The target was a DUF2203 domain-containing protein from an unclassified member of the Cyanobacteriota, possibly a single domain of the full protein. Its site was a largely helical surface of mixed hydrophobic and charged side chains, bordered by strands and loops. All structures and binding outcomes here were computational predictions, not measurements.

Target sequence: MPAQAPTKKFFSLEEAVALLPFVRATFAEAHKAMLPLRDEVILYKRLQQSREEEALDYDDPDLVAINQILEEKISAYEDLFRLWIGKLTDKGIQVKQFEKGLIDFPYRSADTGEEYLLCWHLKDDGLFYFHGPNEGFAGRKPITLLPE

Starting nanobody: QVQLVETGGGLVQTGGSLRLSCKASGRTSRPNTMGWFRQAPGKERDFVAKISRPDGETTYADSVKGRFTISRDNASNMVYLLMNNLKPEDTAVYYCAADFLKSELDYSELFYNYWGQGTQVTVSS

This is the structural model for those sequences.
């Protein structure tokens, strides 16, 4: 994750829940736009691997051409990633895994000042989990335990 | 062909430490990115950490930040994962992965062409 340049936004639970339809729509459109490029990247990585097994050196012209195409496709994918993910990160949402739609909303307890991450991914029916900043998806807990 | 071989796995008690090593051998190109993933029983393979050229930029999964340190020795084509303050939740097969092209999508398996066979880390209570 890049270092934060802008001021970190903290969400209330209600704000985060209200954003879930926007988040779902954003991932749906992003995935539709970007999955063909993902498939092309996968294809060219397999071609790269196959050609590397046959090539005599790095200067093999077929390997050079494959690598150049692959670099272009990865760059295009990353440009689209920044465009679509920017719609979420501009709102202060942290995107942790694009393909799973895994995001966190920064949250701070009013009672203690402690920071938490409200955790959601595409398979969640709602915003039902949170975790500490260093716990990740695997450490998430039911939202009913969230300190106020 | 590029081959990745992990070593250093084992059994350790909660709170303990292990250092995993991964040696890249084969073709003389050095990968742009090397990283670690892990897979617990019955779960998908998850990103742990990566280190990229040229500046040695590192990225960590939230669940390991502050406890794990990835490092790289370019002279020996080794990458290391120092794991401190281990917890039972860290129990998994740990895989070394590498790619020769730079990518900003650092937690995706999509961008890693080369994988080791894995080394078991078991953290007991």
């Amino acid at each position: 994750m890049p270092a934060q340049a802008p001021t970190k936004k903290f969400f209330s639970l209600e704000e985060a829940v209200a954003l879930l339809p926007f988040v779902r729509a954003t991932f749906a459109e992003a995935h539709k736009a970007m999955l063909p490029l993902r498939d092309e990247v996968i294809l060219y990585k397999r071609l790269q691997q196959s050609r590397e097994e046959e090539a005599l050196d790095y200067d093999d012209p077929d390997l050079v051409a494959i690598n150049q195409i692959l670099e272009e496709k990865i760059s295009a994918y990353e440009d689209l990633f920044r465009l679509w993910i920017g719609k979420l990160t501009d709102k202060g949402i942290q995107v942790k895994q694009f393909e799973k739609g895994l995001i966190d909303f920064p949250y701070r307890s009013a009672d203690t000042g402690e920071e938490y991450l409200l955790c959601w991914h595409l398979k969640d029916d709602g915003l039902f989990y949170f975790h500490g900043p260093n716990e990740g998806f695997a450490g998430r807990k039911p939202i009913t335990l969230l300190p106020e | 062909q590029v081959q990745l071989v992990e070593t250093g796995g084992g059994l350790v008690q909660t709170g303990g430490s292990l250092r995993l090593s991964c040696k890249a051998s084969g073709r003389t190109s050095r990968p742009n990115t090397m990283g670690w993933f892990r897979q617990a029983p019955g779960k998908e393979r998850d990103f742990v950490a990566k280190i990229s050229r040229p500046d040695g930029e590192t990225t960590y999964a939230d669940s390991v930040k502050g406890r794990f340190t990835i490092s790289r020795d370019n002279a020996s084509n080794m990458v290391y994962l120092l794991m401190n303050n281990l917890k039972p939740e860290d129990t998994a097969v740990y895989y070394c992965a590498a790619d020769f092209l730079k990518s900003e999508l650092d937690y995706s398996e999509l961008f890693y062409n080369y994988w080791g066979q894995g080394t078991q880390v078991t953290v007991s209570s």

Residues were numbered sequentially along each chain, not by an antibody scheme. The nanobody bound mainly through CDR3 in the starting model, while its framework Glu44 and Asp62 formed salt bridges with target Lys100 and Lys96. Each step substituted nanobody residues in the baseline, the best design up to that point.

Step 1 combined Tyr107 to Asp with Asn113 to Tyr in CDR3 and ranked worse. Tyr107 had only grazed target Phe81 and Lys96, whereas Asn113 had packed against target Lys45 and hydrogen-bonded to Gln48 and Gln49. The variant could not be placed reliably. A bulky ring may have disrupted those polar contacts, but the two effects were not separable.

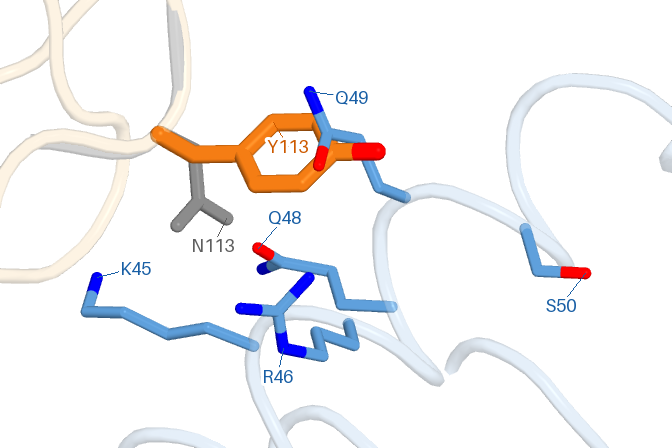
Asn113 to Tyr, laid onto the earlier pose near target Lys45, Gln48 and Gln49, with the old side chain gray, the new one orange and target residues blue. These views use one predicted model apiece and draw its polar contacts as dashes; the text follows the consensus of the predictions, so the two can differ.

In step 2, Phe111 to Tyr was predicted to weaken binding. The CDR3 phenylalanine had sat among target Val41, Lys45, Ile74 and Tyr77, and no dependable pose emerged for the variant. This mostly nonpolar patch may have offered the added hydroxyl neither room nor a partner.

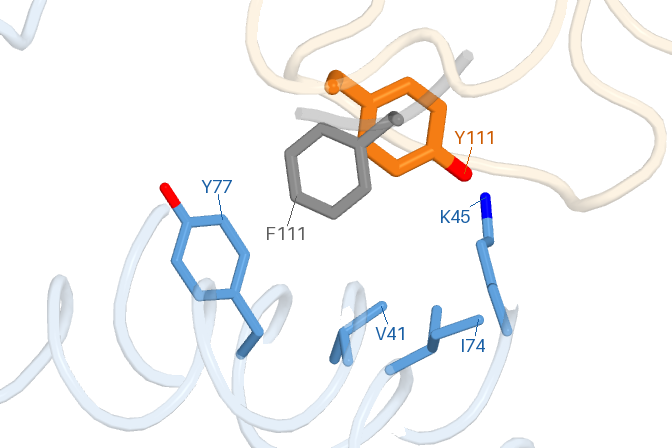
Phe111 to Tyr beside target Val41, Lys45, Ile74 and Tyr77.

Step 3, Leu105 to Phe with Tyr114 to Leu, was predicted to impair binding. In CDR3, Leu105 had rested on target Tyr77 and Phe81, and Tyr114 had packed against target Gln49 and hydrogen-bonded to Glu52. Leucine could not supply that bond, although the uncertain pose left either substitution a possible cause.

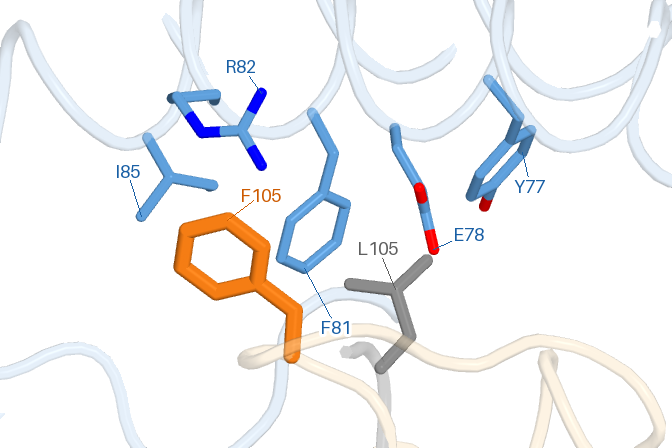
Leu105 to Phe near target Tyr77, Glu78 and Phe81.

Predicted affinity was lower after step 4, Arg27 to Tyr in CDR1. The arginine had lain against target Glu52 and Tyr58, and the variant's placement was unresolved. Losing a positive charge near an acidic residue may have mattered, though no salt bridge had been modelled there.

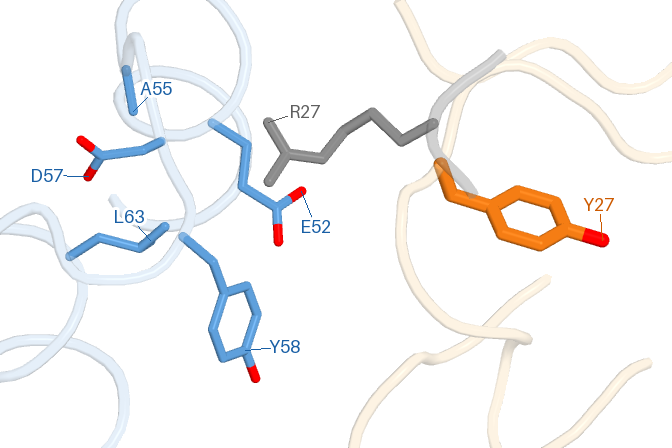
Arg27 to Tyr near target Glu52, Asp57 and Tyr58.

Step 5 made Tyr107 to Glu alone and ranked worse, with no reliable pose. The tyrosine's marginal contacts with target Phe81 and Lys96 did not explain this. Both variants with an acid here had ranked worse, so the ring may have helped shape CDR3.

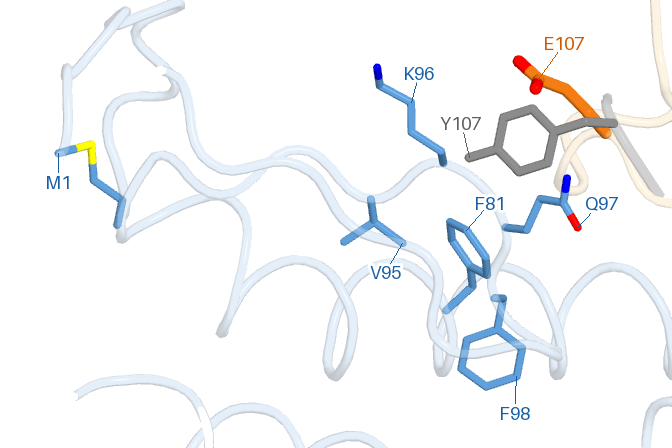
Tyr107 to Glu near target Phe81, Lys96 and Phe98.

Step 6 paired Leu101 to Arg with Leu105 to Tyr and was predicted to bind better, becoming the baseline. Leu101 had packed against target Leu70, Glu71 and Ile74. Arginine kept the latter two and added a salt bridge to target Glu78, its long aliphatic stem and charged tip suiting this mixed surface. Tyr105 left target Tyr77 and spread across Glu78, Phe81, Arg82 and Ile85, with a backbone hydrogen bond to Glu78.

The pose also shifted. Nanobody Glu109 and Leu110 gained backbone hydrogen bonds to target Lys45, while nanobody Asp99 lost its salt bridge to that lysine. Neither substitution could be credited alone.

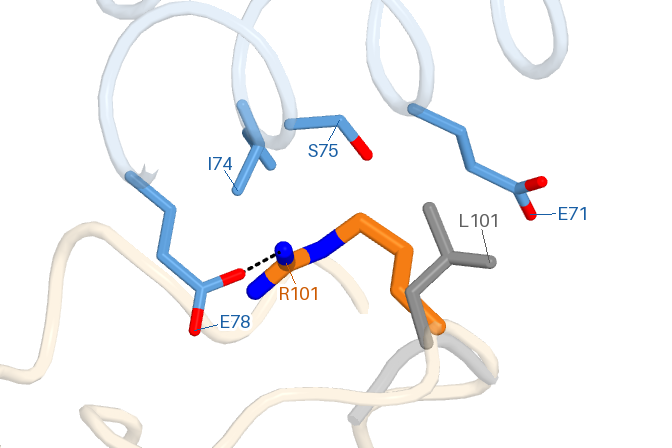
Leu101 to Arg near target Glu71, Ile74 and Glu78, with the old binder laid onto the new pose.

In step 7, Tyr105 to Arg with Tyr114 to Arg ranked far worse and yielded no trustworthy pose. Tyr114 had by then only brushed target Gln48 and Asn67, whereas Tyr105 had packed broadly. Replacing that ring with a positive charge beside target Arg82 was a plausible cause, but it was not tested alone.

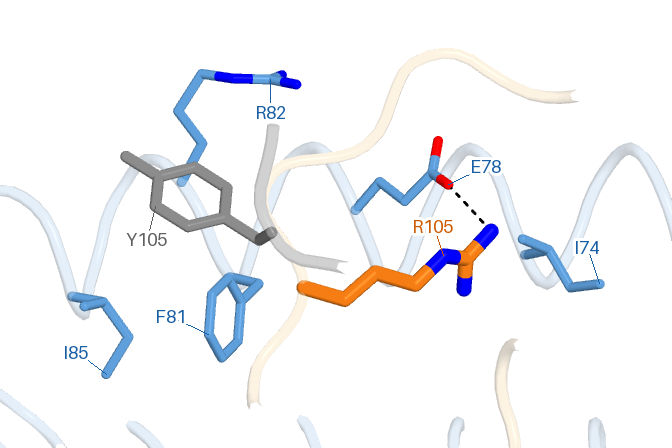
Tyr105 to Arg near target Glu78, Phe81, Arg82 and Ile85.

Step 8, Phe100 to His in CDR3, was predicted to bind worse. Both rings made only glancing contact with target Glu71. However, nanobody Arg101 lost its packing on Glu71, and Tyr105 and Glu109 lost their backbone hydrogen bonds to the target, suggesting that phenylalanine supported the loop indirectly.

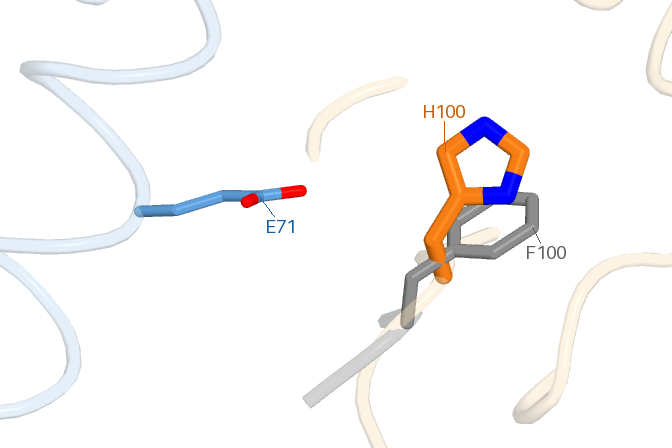
Phe100 to His beside target Glu71.

With Arg27 to Lys and Leu110 to Asn in step 9, predicted affinity was far lower. Arg27 had scarcely reached target Glu71 in the shifted pose, while CDR3 Leu110 had packed against target Val41 and Tyr77. The variant could not be docked with confidence. A polar amide probably suited that hydrophobic patch poorly, although the lysine may have contributed.

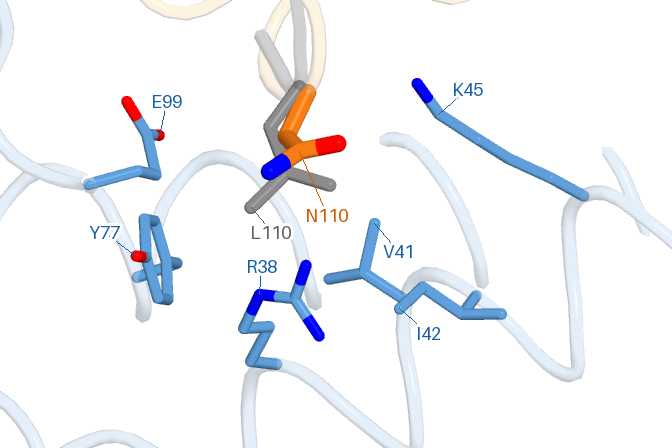
Leu110 to Asn, laid onto the earlier pose near target Val41, Lys45 and Tyr77.

Step 10, Ser108 to Gly in CDR3, was predicted to impair binding. Serine had hydrogen-bonded to target Glu99, and glycine made no lasting contact. Despite new contacts elsewhere, the salt bridges from nanobody Glu44 to target Lys100 and from nanobody Glu104 to target Arg82 disappeared. Removing a polar anchor and adding flexibility may have loosened the loop.

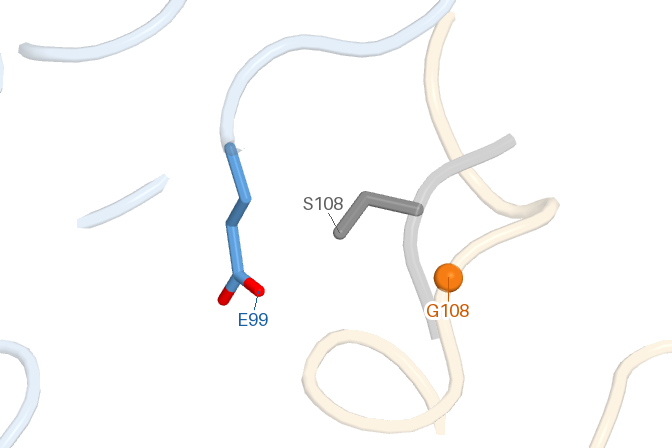
Ser108 to Gly beside target Glu99.

Step 11 combined Arg27 to Leu with Phe111 to Leu and ranked far worse, leaving the pose undetermined. Arg27 had been peripheral, but Phe111 had contacted target Ile74, Tyr77, Glu78 and Phe81. Leucine may have filled that space less well than a flat ring, though the effect was not isolated.

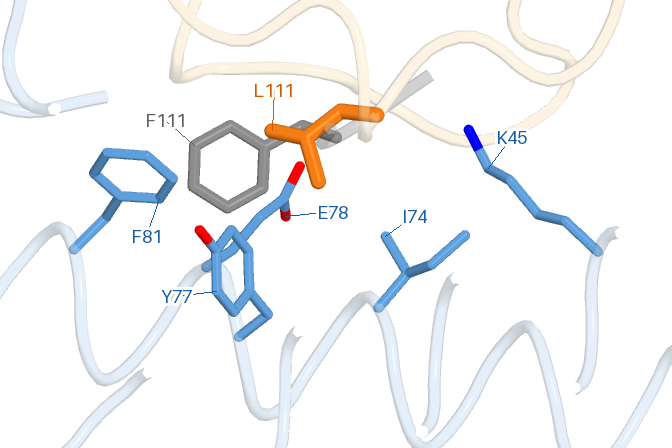
Phe111 to Leu among target Ile74, Tyr77, Glu78 and Phe81.

Leu110 to Ile, step 12, was predicted to strengthen binding greatly and was carried forward. Like leucine, isoleucine packed against target Val41 and Tyr77 and made a backbone hydrogen bond to Lys45, so its own contacts did not explain the gain. Elsewhere, nanobody Arg101 added a salt bridge to target Glu71 and framework Arg45 a backbone hydrogen bond to target Lys100, while nanobody Ser103 and Tyr105 lost hydrogen bonds to target Glu78. Branching nearer the backbone may have seated the loop more favorably.

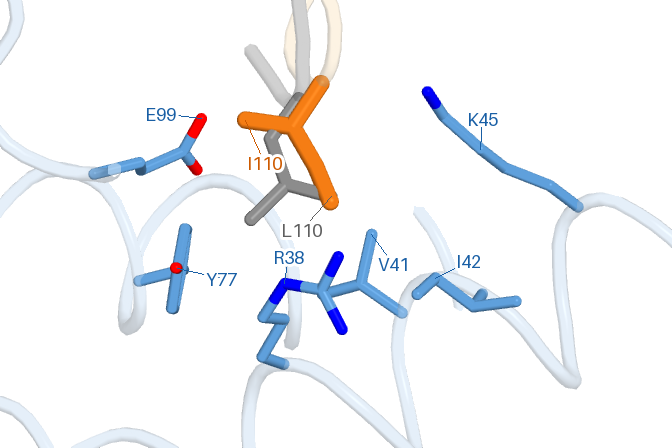
Leu110 to Ile near target Val41, Lys45 and Tyr77.

In step 13, Ser108 to Asn ranked better and entered the baseline. Both side chains packed against target Phe81 and hydrogen-bonded to Glu99, and nanobody Arg45 lost its recent bond to target Lys100. The contacts gave no clear reason for the improvement, though the longer amide may have reached Glu99 with better geometry.

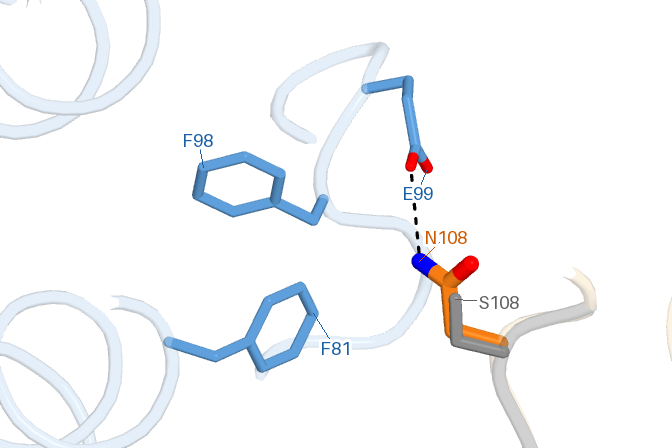
Ser108 to Asn near target Phe81, Phe98 and Glu99.

Step 14, Lys102 to Arg with Ser103 to Gly in CDR3, left predicted affinity about the same and was not kept. Lys102 had made no steady contact, and Arg102, like either residue at 103, only skimmed target Glu78. New backbone hydrogen bonds to target Lys45 and Gln48 may have offset losses that included the salt bridge from nanobody Arg101 to target Glu71.

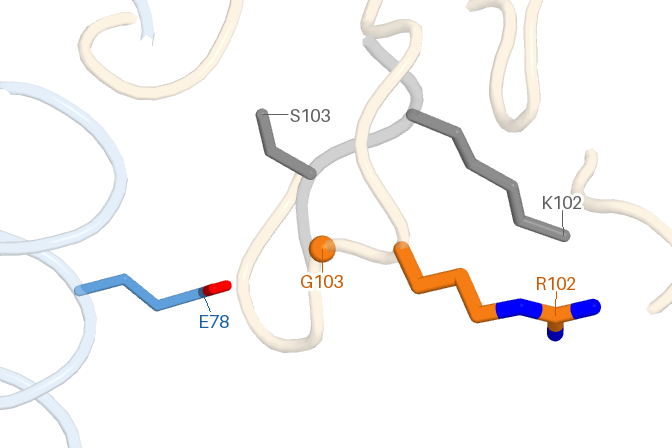
Lys102 to Arg and Ser103 to Gly beside target Glu78.

Step 15, Ser103 to His, ranked about level with the baseline, which was retained. Histidine packed against and hydrogen-bonded to target Glu78, which serine had hardly touched. Nanobody Arg101, however, lost its salt bridge to Glu78 and its packing on target Ile74, suggesting that one partner had simply displaced another.

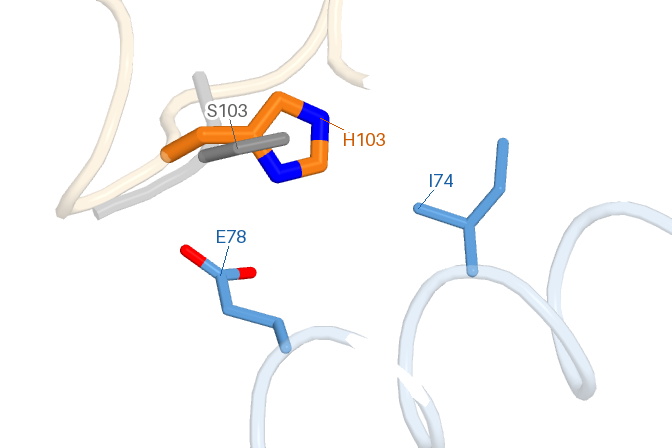
Ser103 to His near target Ile74 and Glu78.

The best design came from step 13 and carried Leu101 to Arg, Leu105 to Tyr, Ser108 to Asn and Leu110 to Ile. It ranked far better than the starting nanobody, and its interface was predicted with confidence.

Final nanobody: QVQLVETGGGLVQTGGSLRLSCKASGRTSRPNTMGWFRQAPGKERDFVAKISRPDGETTYADSVKGRFTISRDNASNMVYLLMNNLKPEDTAVYYCAADFRKSEYDYNEIFYNYWGQGTQVTVSS

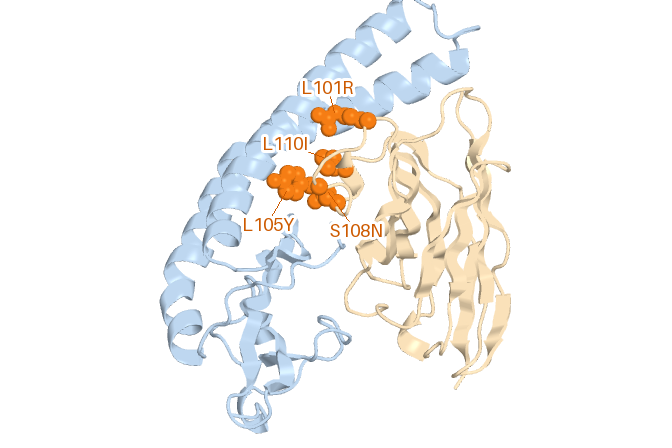
The whole final complex, with the target pale blue, the nanobody pale orange and the side chains that differ from the start as orange spheres.

Overall, the predictions favored a CDR3 that covered the target's hydrophobic helical face and met the charges around it. Isoleucine at nanobody position 110 suited target Val41 and Tyr77, and phenylalanine at 111 suited target Ile74 and Tyr77. Arginine at 101, bridging target Glu71 and Glu78, was favored together with tyrosine at 105, lying over target Phe81 and Arg82. Position 108 called for a hydrogen-bond donor to target Glu99, preferably asparagine. Nanobody Glu44, Asp62 and Glu104, never varied, paired with target Lys100, Lys96 and Arg82, respectively.

The predictions disfavored a hydroxyl on nanobody Phe111, glycine at 108, histidine at 100 and, in the starting pose, an acid at 107 or tyrosine at 27. Arginine at 105, asparagine at 110 and leucine at 111 were suspect from paired substitutions only. The changes tried at nanobody positions 102 and 103, beside target Glu78, brought no predicted benefit.